Researcher: The target is a Sel1 repeat family protein from unclassified Candidatus Epulonipiscium.

Target sequence: MSLKNLIEHYVKIAEAGDIEAQVNLGVCYSKGDGIEQNFVEAIKWYQKAAEQENAIAQHKVGYHYASGSGVEQNYLTAIKWYKKSAEQGYAAAQNSLGNCYEIGIGVEKNYEKAFTLYKQAAEQGDVNAQYNVGIHYYKGQVVEKNLEEATRWFKISESNPAKAI

Starting minibinder: QREAERELEEAEREFREYFRDFIEAIDAIENDDGEDEEEKEEEIEELIEELVERFAEFRERKARIAAQQAREQ

Modeller: All structures and binding changes here are computed predictions, not measurements.

Researcher: The first trial gives the binder tyrosine in place of Glu30, phenylalanine in place of Glu45 and isoleucine in place of Ala70. What happens?

Modeller: Predicted affinity is far lower, with no reliable bound pose. In the parent, the best design so far, Glu30 hydrogen-bonds to target Thr151 and forms a salt bridge with target Lys155, while Glu45 pairs with target Lys145. Removing both acids probably hurts, though the mutations' effects cannot be separated.

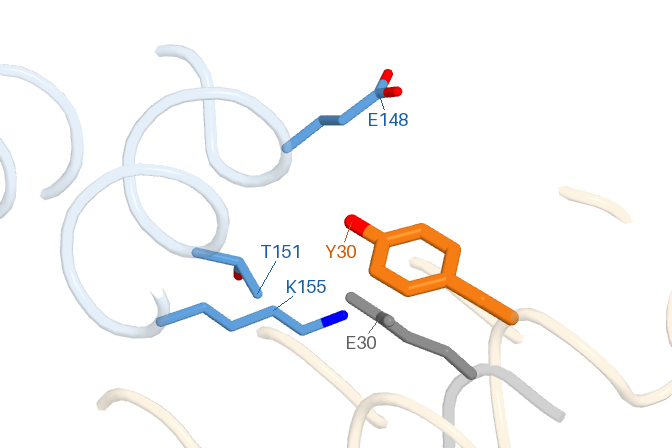
Tyrosine in place of Glu30 near target Glu148, Thr151 and Lys155, with the old side chain gray, the new orange and target residues blue. Dashes in these pictures mark polar contacts in a single prediction; a bond that most other predictions lack is treated as absent in the text.

Researcher: What about tyrosine in place of Arg20, in the binder's first helix?

Modeller: It gives much lower predicted affinity. Arg20 only grazes target Glu158. Tyrosine rests against it, but binder Phe19 loses target Ser157 and binder Ile23 loses target Phe154. The ring may disturb its neighbours, and it removes a positive charge near an acid.

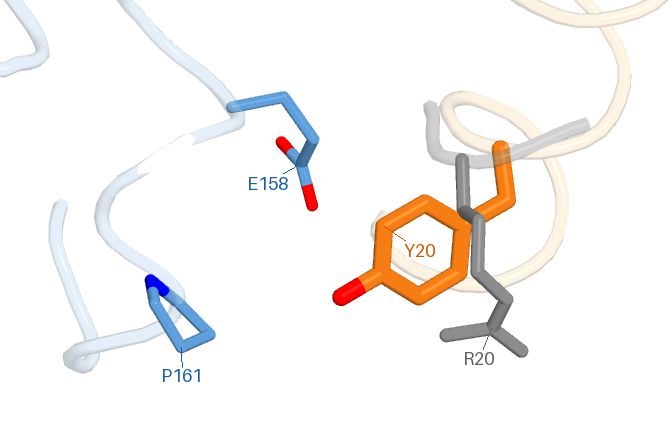
Tyrosine in place of Arg20, with target Glu158 and Pro161.

Researcher: And leucine in place of Gln1, with alanine in place of both Arg16 and Phe19?

Modeller: Predicted affinity is far lower, and no dependable complex emerges. The parent's Gln1 contacts target Lys31 and Gln37, Arg16 has no steady partner, and Phe19 lies against target Phe154, Ser157 and Glu158. Losing that large ring is a plausible cause, though it is not isolated here.

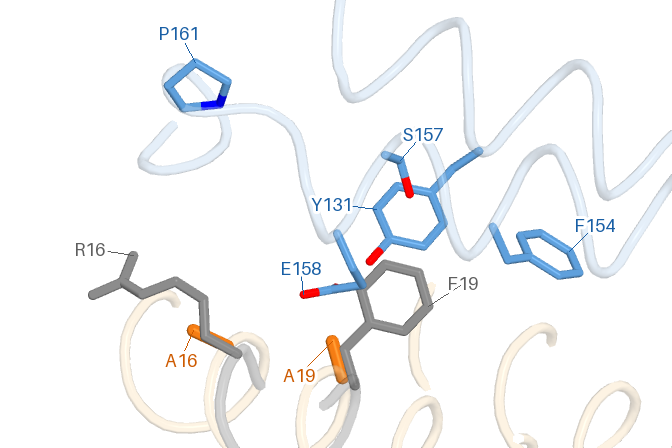
Alanine in place of Phe19 and Arg16, with target Tyr131, Phe154, Ser157, Glu158 and Pro161.

Researcher: How does methionine in place of Ile26 fare?

Modeller: Much lower predicted affinity follows. Ile26, in the first helix, sits against target Thr151, whereas the variant cannot be placed with confidence. Both side chains are hydrophobic, so isoleucine's compact, branched shape may be what matters.

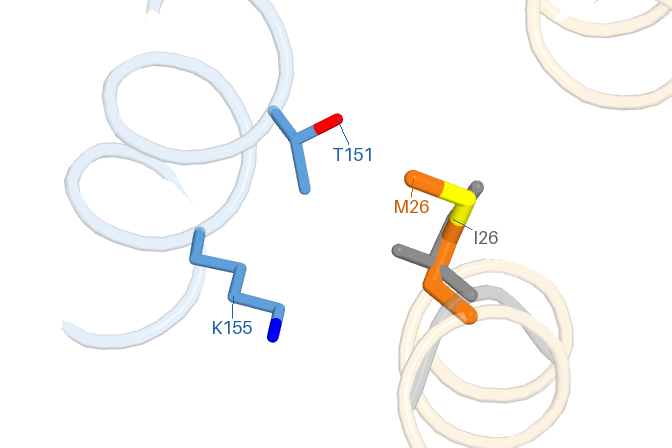
Methionine in place of Ile26, with target Thr151 and Lys155.

Researcher: What does isoleucine in place of Phe19 do?

Modeller: It leaves predicted affinity far lower and the pose uncertain. Isoleucine presumably cannot span target Phe154, Ser157 and Glu158 as the broad aromatic ring does.

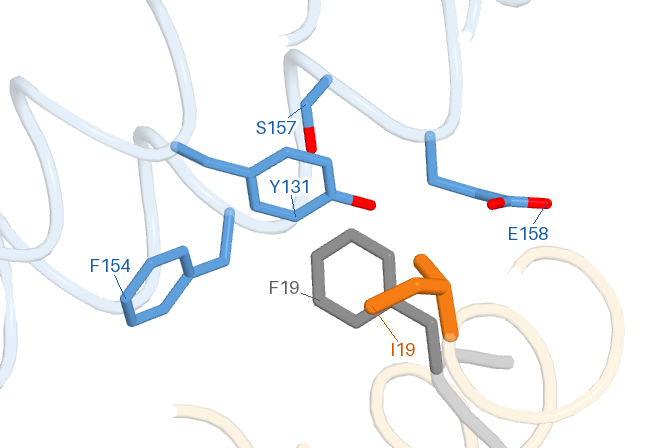
Isoleucine in place of Phe19, with target Tyr131, Phe154, Ser157 and Glu158.

Researcher: Suppose the binder has tryptophan in place of Phe19, glycine in place of Arg16 and asparagine in place of Gln73?

Modeller: Predicted affinity is about the same, so the parent stays. Trp19 keeps target Phe154, reaches Ser159 and Pro161, and hydrogen-bonds to the Glu158 backbone. Gly16 skims target Asn160, and Asn73 gives up the terminal hydrogen bonds to target Gln37 and Phe39. Binder Glu12 and Phe15 gain contacts while Ile23 loses some, so gains and losses may cancel.

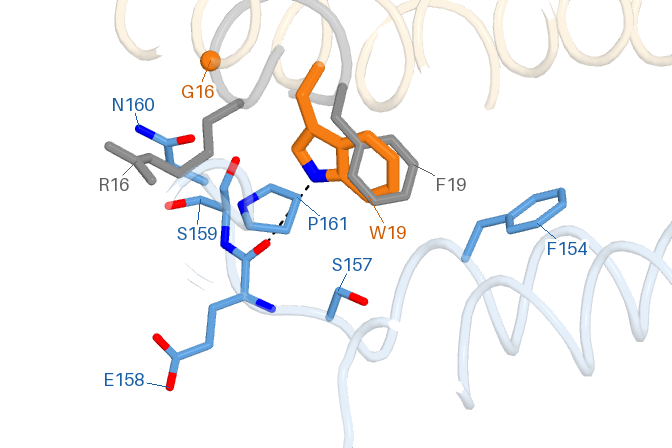
Tryptophan in place of Phe19 and glycine in place of Arg16, with target Phe154 and Ser157 through Pro161.

Researcher: What about asparagine in place of Glu30, alone?

Modeller: Predicted affinity is much lower, without a trustworthy pose. Asparagine is shorter and neutral, so it cannot reproduce the salt bridge to target Lys155. Polarity alone appears insufficient here.

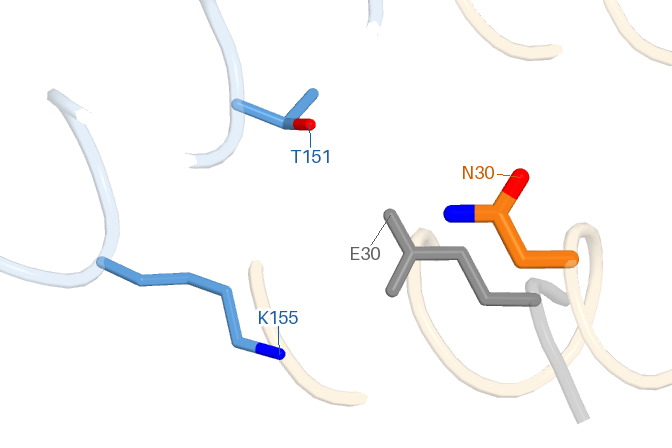
Asparagine in place of Glu30, with target Thr151 and Lys155.

Researcher: And asparagine in place of Gln1?

Modeller: Predicted affinity hardly moves. Gln1 hydrogen-bonds to the backbone of target Lys31 and touches target Gln37, while Asn1 holds no lasting contact. This end of the binder seems to contribute little, and the parent is retained.

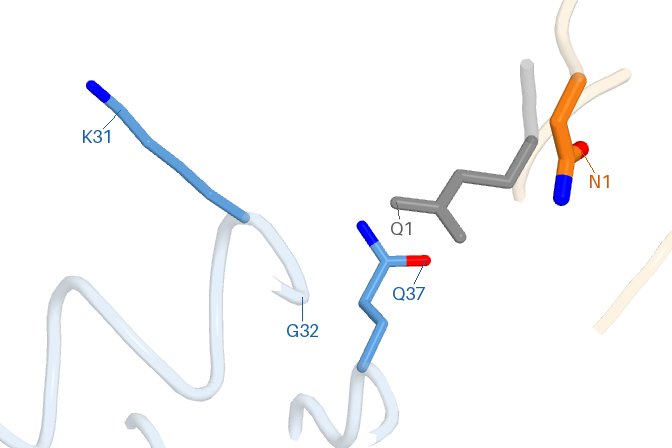
Asparagine in place of Gln1, with target Lys31, Gly32 and Gln37.

Researcher: Next comes asparagine in place of Arg20, tryptophan in place of Glu45 and glutamine in place of Glu49.

Modeller: Together they give far lower predicted affinity and no convincing pose. Arg20 and Glu49 only brush the target in the parent, but Glu45, on the second helix, pairs with target Lys145 and leans on Leu147. A bulky, neutral ring may suit that spot poorly, although the other mutations could contribute.

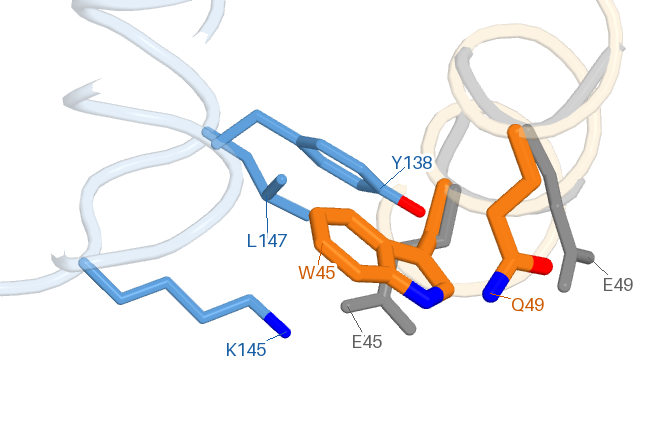
Tryptophan in place of Glu45 and glutamine in place of Glu49, overlaid on the parent's pose, with target Tyr138, Lys145 and Leu147.

Researcher: What happens with methionine in place of Leu51, on the second helix?

Modeller: Predicted affinity is higher, and this becomes the parent. Both side chains meet target Tyr131 and Phe154. Flexible methionine may fit those rings better, but the contacts do not explain the gain: binder Phe19 actually loses target Ser157, and binder Glu45 loses target Leu147.

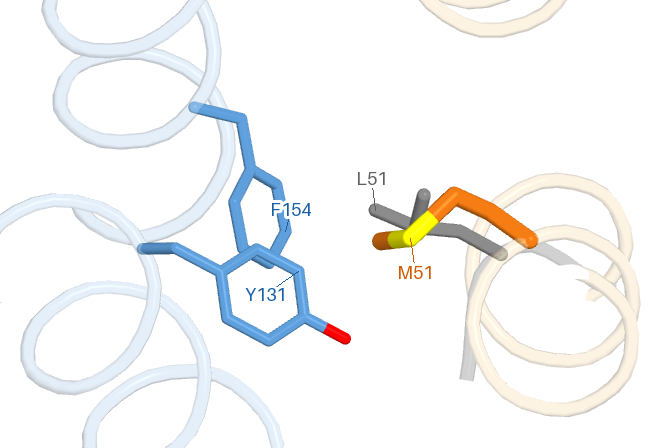
Methionine in place of Leu51, with target Tyr131 and Phe154.

Researcher: How about glutamine in place of Glu5, glutamate in place of Ile26 and histidine in place of Phe58?

Modeller: That combination has much lower predicted affinity, and its placement is unresolved. In the parent, Glu5 grazes target Lys31, Phe58 grazes target Ile165, and Ile26 rests on target Thr151. Putting a charge into that last contact could be costly, but the trial does not single it out.

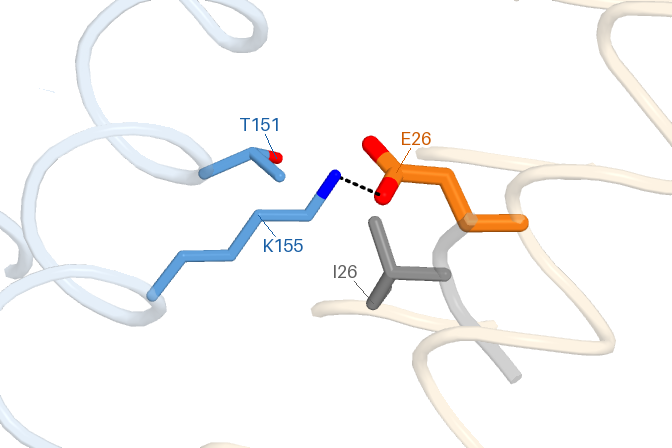
Glutamate in place of Ile26, with target Thr151 and Lys155.

Researcher: And glutamate in place of Tyr18, asparagine in place of Asp27 and isoleucine in place of Val52?

Modeller: Predicted affinity is higher, so all three join Met51 in the new parent. Ile52 settles against target Ile135 and Tyr138, which the smaller valine scarcely reaches. Asn27 trades a salt bridge with target Lys155 for a hydrogen bond, and binder position 18 has no stable contact either way.

Elsewhere, binder Gln1, Phe19 and Ile44 gain target Gln37, Ser157 and Leu147, respectively. Binder Phe19 and Phe22 lose target Phe154, and Ile26 loses target Thr151. Fuller hydrophobic packing by Ile52 may help, but no single mutation can take the credit.

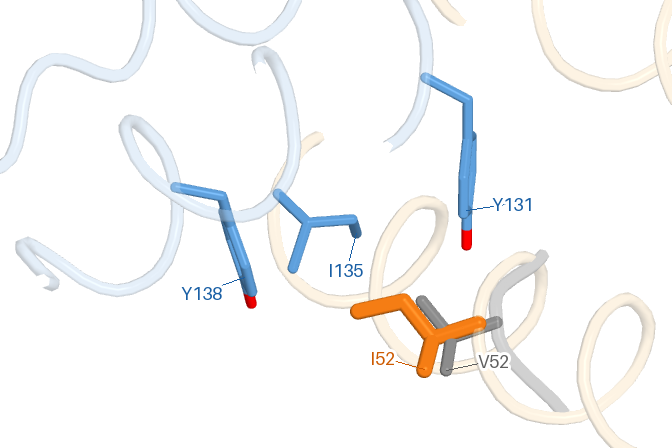
Isoleucine in place of Val52, with target Tyr131, Ile135 and Tyr138.

Researcher: What does arginine in place of Glu41 do?

Modeller: It leaves predicted affinity essentially unchanged and is not kept. Either second-helix residue lies against target Leu147, suggesting that the carbon stem matters more than the charge. Binder Gln73 adds contacts with target Gln37 and Asn38, without evident benefit.

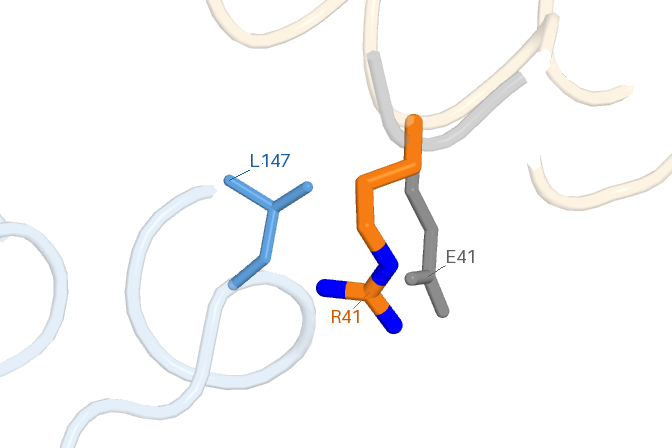
Arginine in place of Glu41, with target Leu147.

Researcher: And lysine in place of Glu30?

Modeller: Here predicted affinity is far lower. Lys30 hydrogen-bonds to target Thr151, but the salt bridge to target Lys155 is gone. Turning an attraction into a likely repulsion would account for the drop.

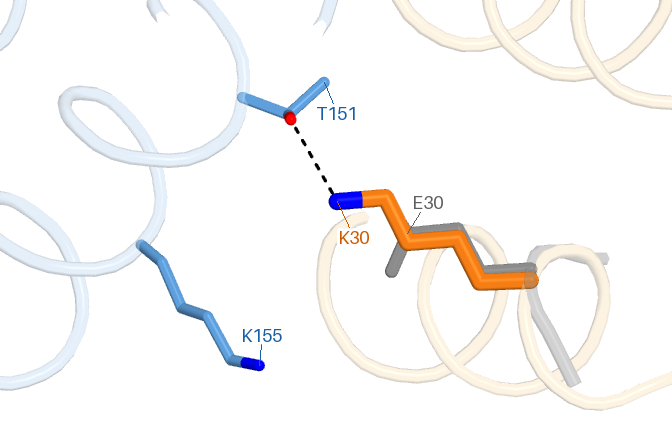
Lysine in place of Glu30, with target Thr151 and Lys155.

Researcher: What about glutamate in place of Arg16, phenylalanine in place of Ile48 and methionine in place of Glu49?

Modeller: Predicted affinity is much lower, with no credible bound arrangement. In this parent, Arg16 hydrogen-bonds to the backbone of target Ala162, Glu49 hydrogen-bonds to target Tyr138, and Ile48 nestles against target Tyr138 and Phe154. Crowding by the new ring, lost hydrogen bonds or both could be responsible.

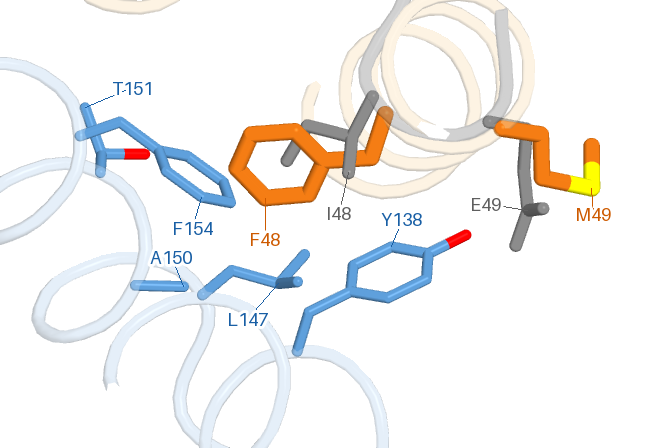
Phenylalanine in place of Ile48 and methionine in place of Glu49, with target Tyr138, Leu147, Ala150, Thr151 and Phe154.

Researcher: Now take histidine in place of Arg20, aspartate in place of Glu49 and methionine in place of Ala70.

Modeller: Predicted affinity stays about level, and the parent stands. His20 keeps the contact with target Glu158 and adds a hydrogen bond, while Asp49 preserves the bond to target Tyr138. Met70 lies against target Phe39, Gly68 and Ser69, which alanine hardly reaches. The added contacts bring no clear net gain.

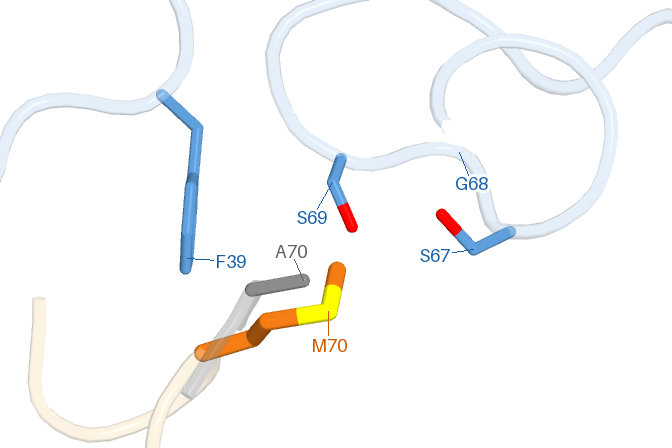
Methionine in place of Ala70, with target Phe39, Ser67, Gly68 and Ser69.

Researcher: How does glutamine in place of Glu10 fare?

Modeller: There is no appreciable change in predicted affinity, so Glu10 stays. Neither residue steadily engages the target from this first-helix position, which probably explains it.

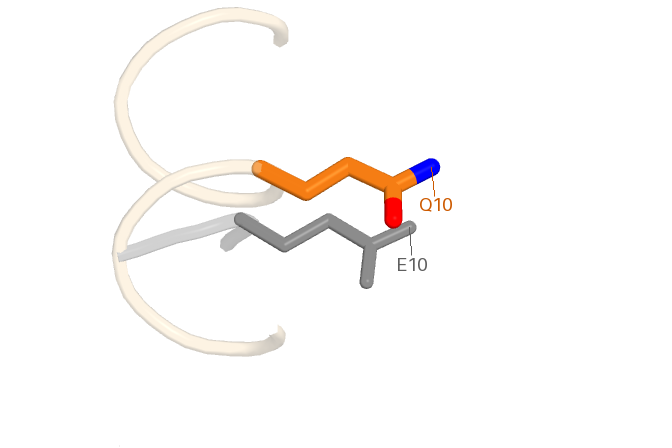
Glutamine in place of Glu10, with no target residue close enough to draw.

Researcher: And asparagine in place of Glu5?

Modeller: Predicted affinity is much the same, and the mutation is not carried forward. Both residues merely brush target Lys31, so the charge seems to matter little.

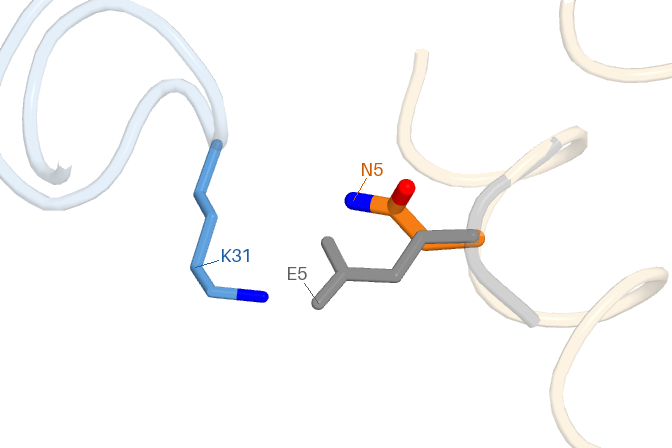
Asparagine in place of Glu5, with target Lys31.

Researcher: Which design is best overall?

Modeller: The one carrying Glu18, Asn27, Met51 and Ile52. Its predicted affinity is far higher than the starting design's, and its interface is modelled with confidence.

Final sequence: QREAERELEEAEREFREEFRDFIEAINAIENDDGEDEEEKEEEIEELIEEMIERFAEFRERKARIAAQQAREQ

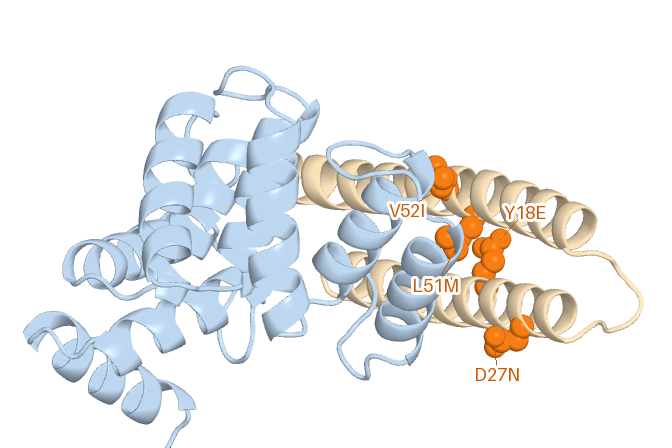
The final complex, with the target pale blue, the binder pale orange and side chains that differ from the start as orange spheres.

Researcher: What does this target want from a binder?

Modeller: The predictions favor a hydrophobic face on the second helix, with Ile48, Met51, Ile52 and Phe55 covering target Tyr131, Ile135, Tyr138 and Phe154. Alongside it, binder Glu45 pairs with target Lys145 and Glu49 hydrogen-bonds to target Tyr138, though neither acid is tested alone.

On the first helix, they favor an aromatic ring at position 19, isoleucine at 26 and glutamate at 30 opposite target Lys155, with Ile23 also supplying packing. They argue against neutralizing or reversing Glu30, shrinking Phe19, putting tyrosine at 20 or putting methionine at 26. Bulky rings at binder positions 45 and 48 are suspect too, on evidence from combined mutations only. Binder positions 1, 5, 10 and 41 accept the single mutations tried with little change in predicted affinity.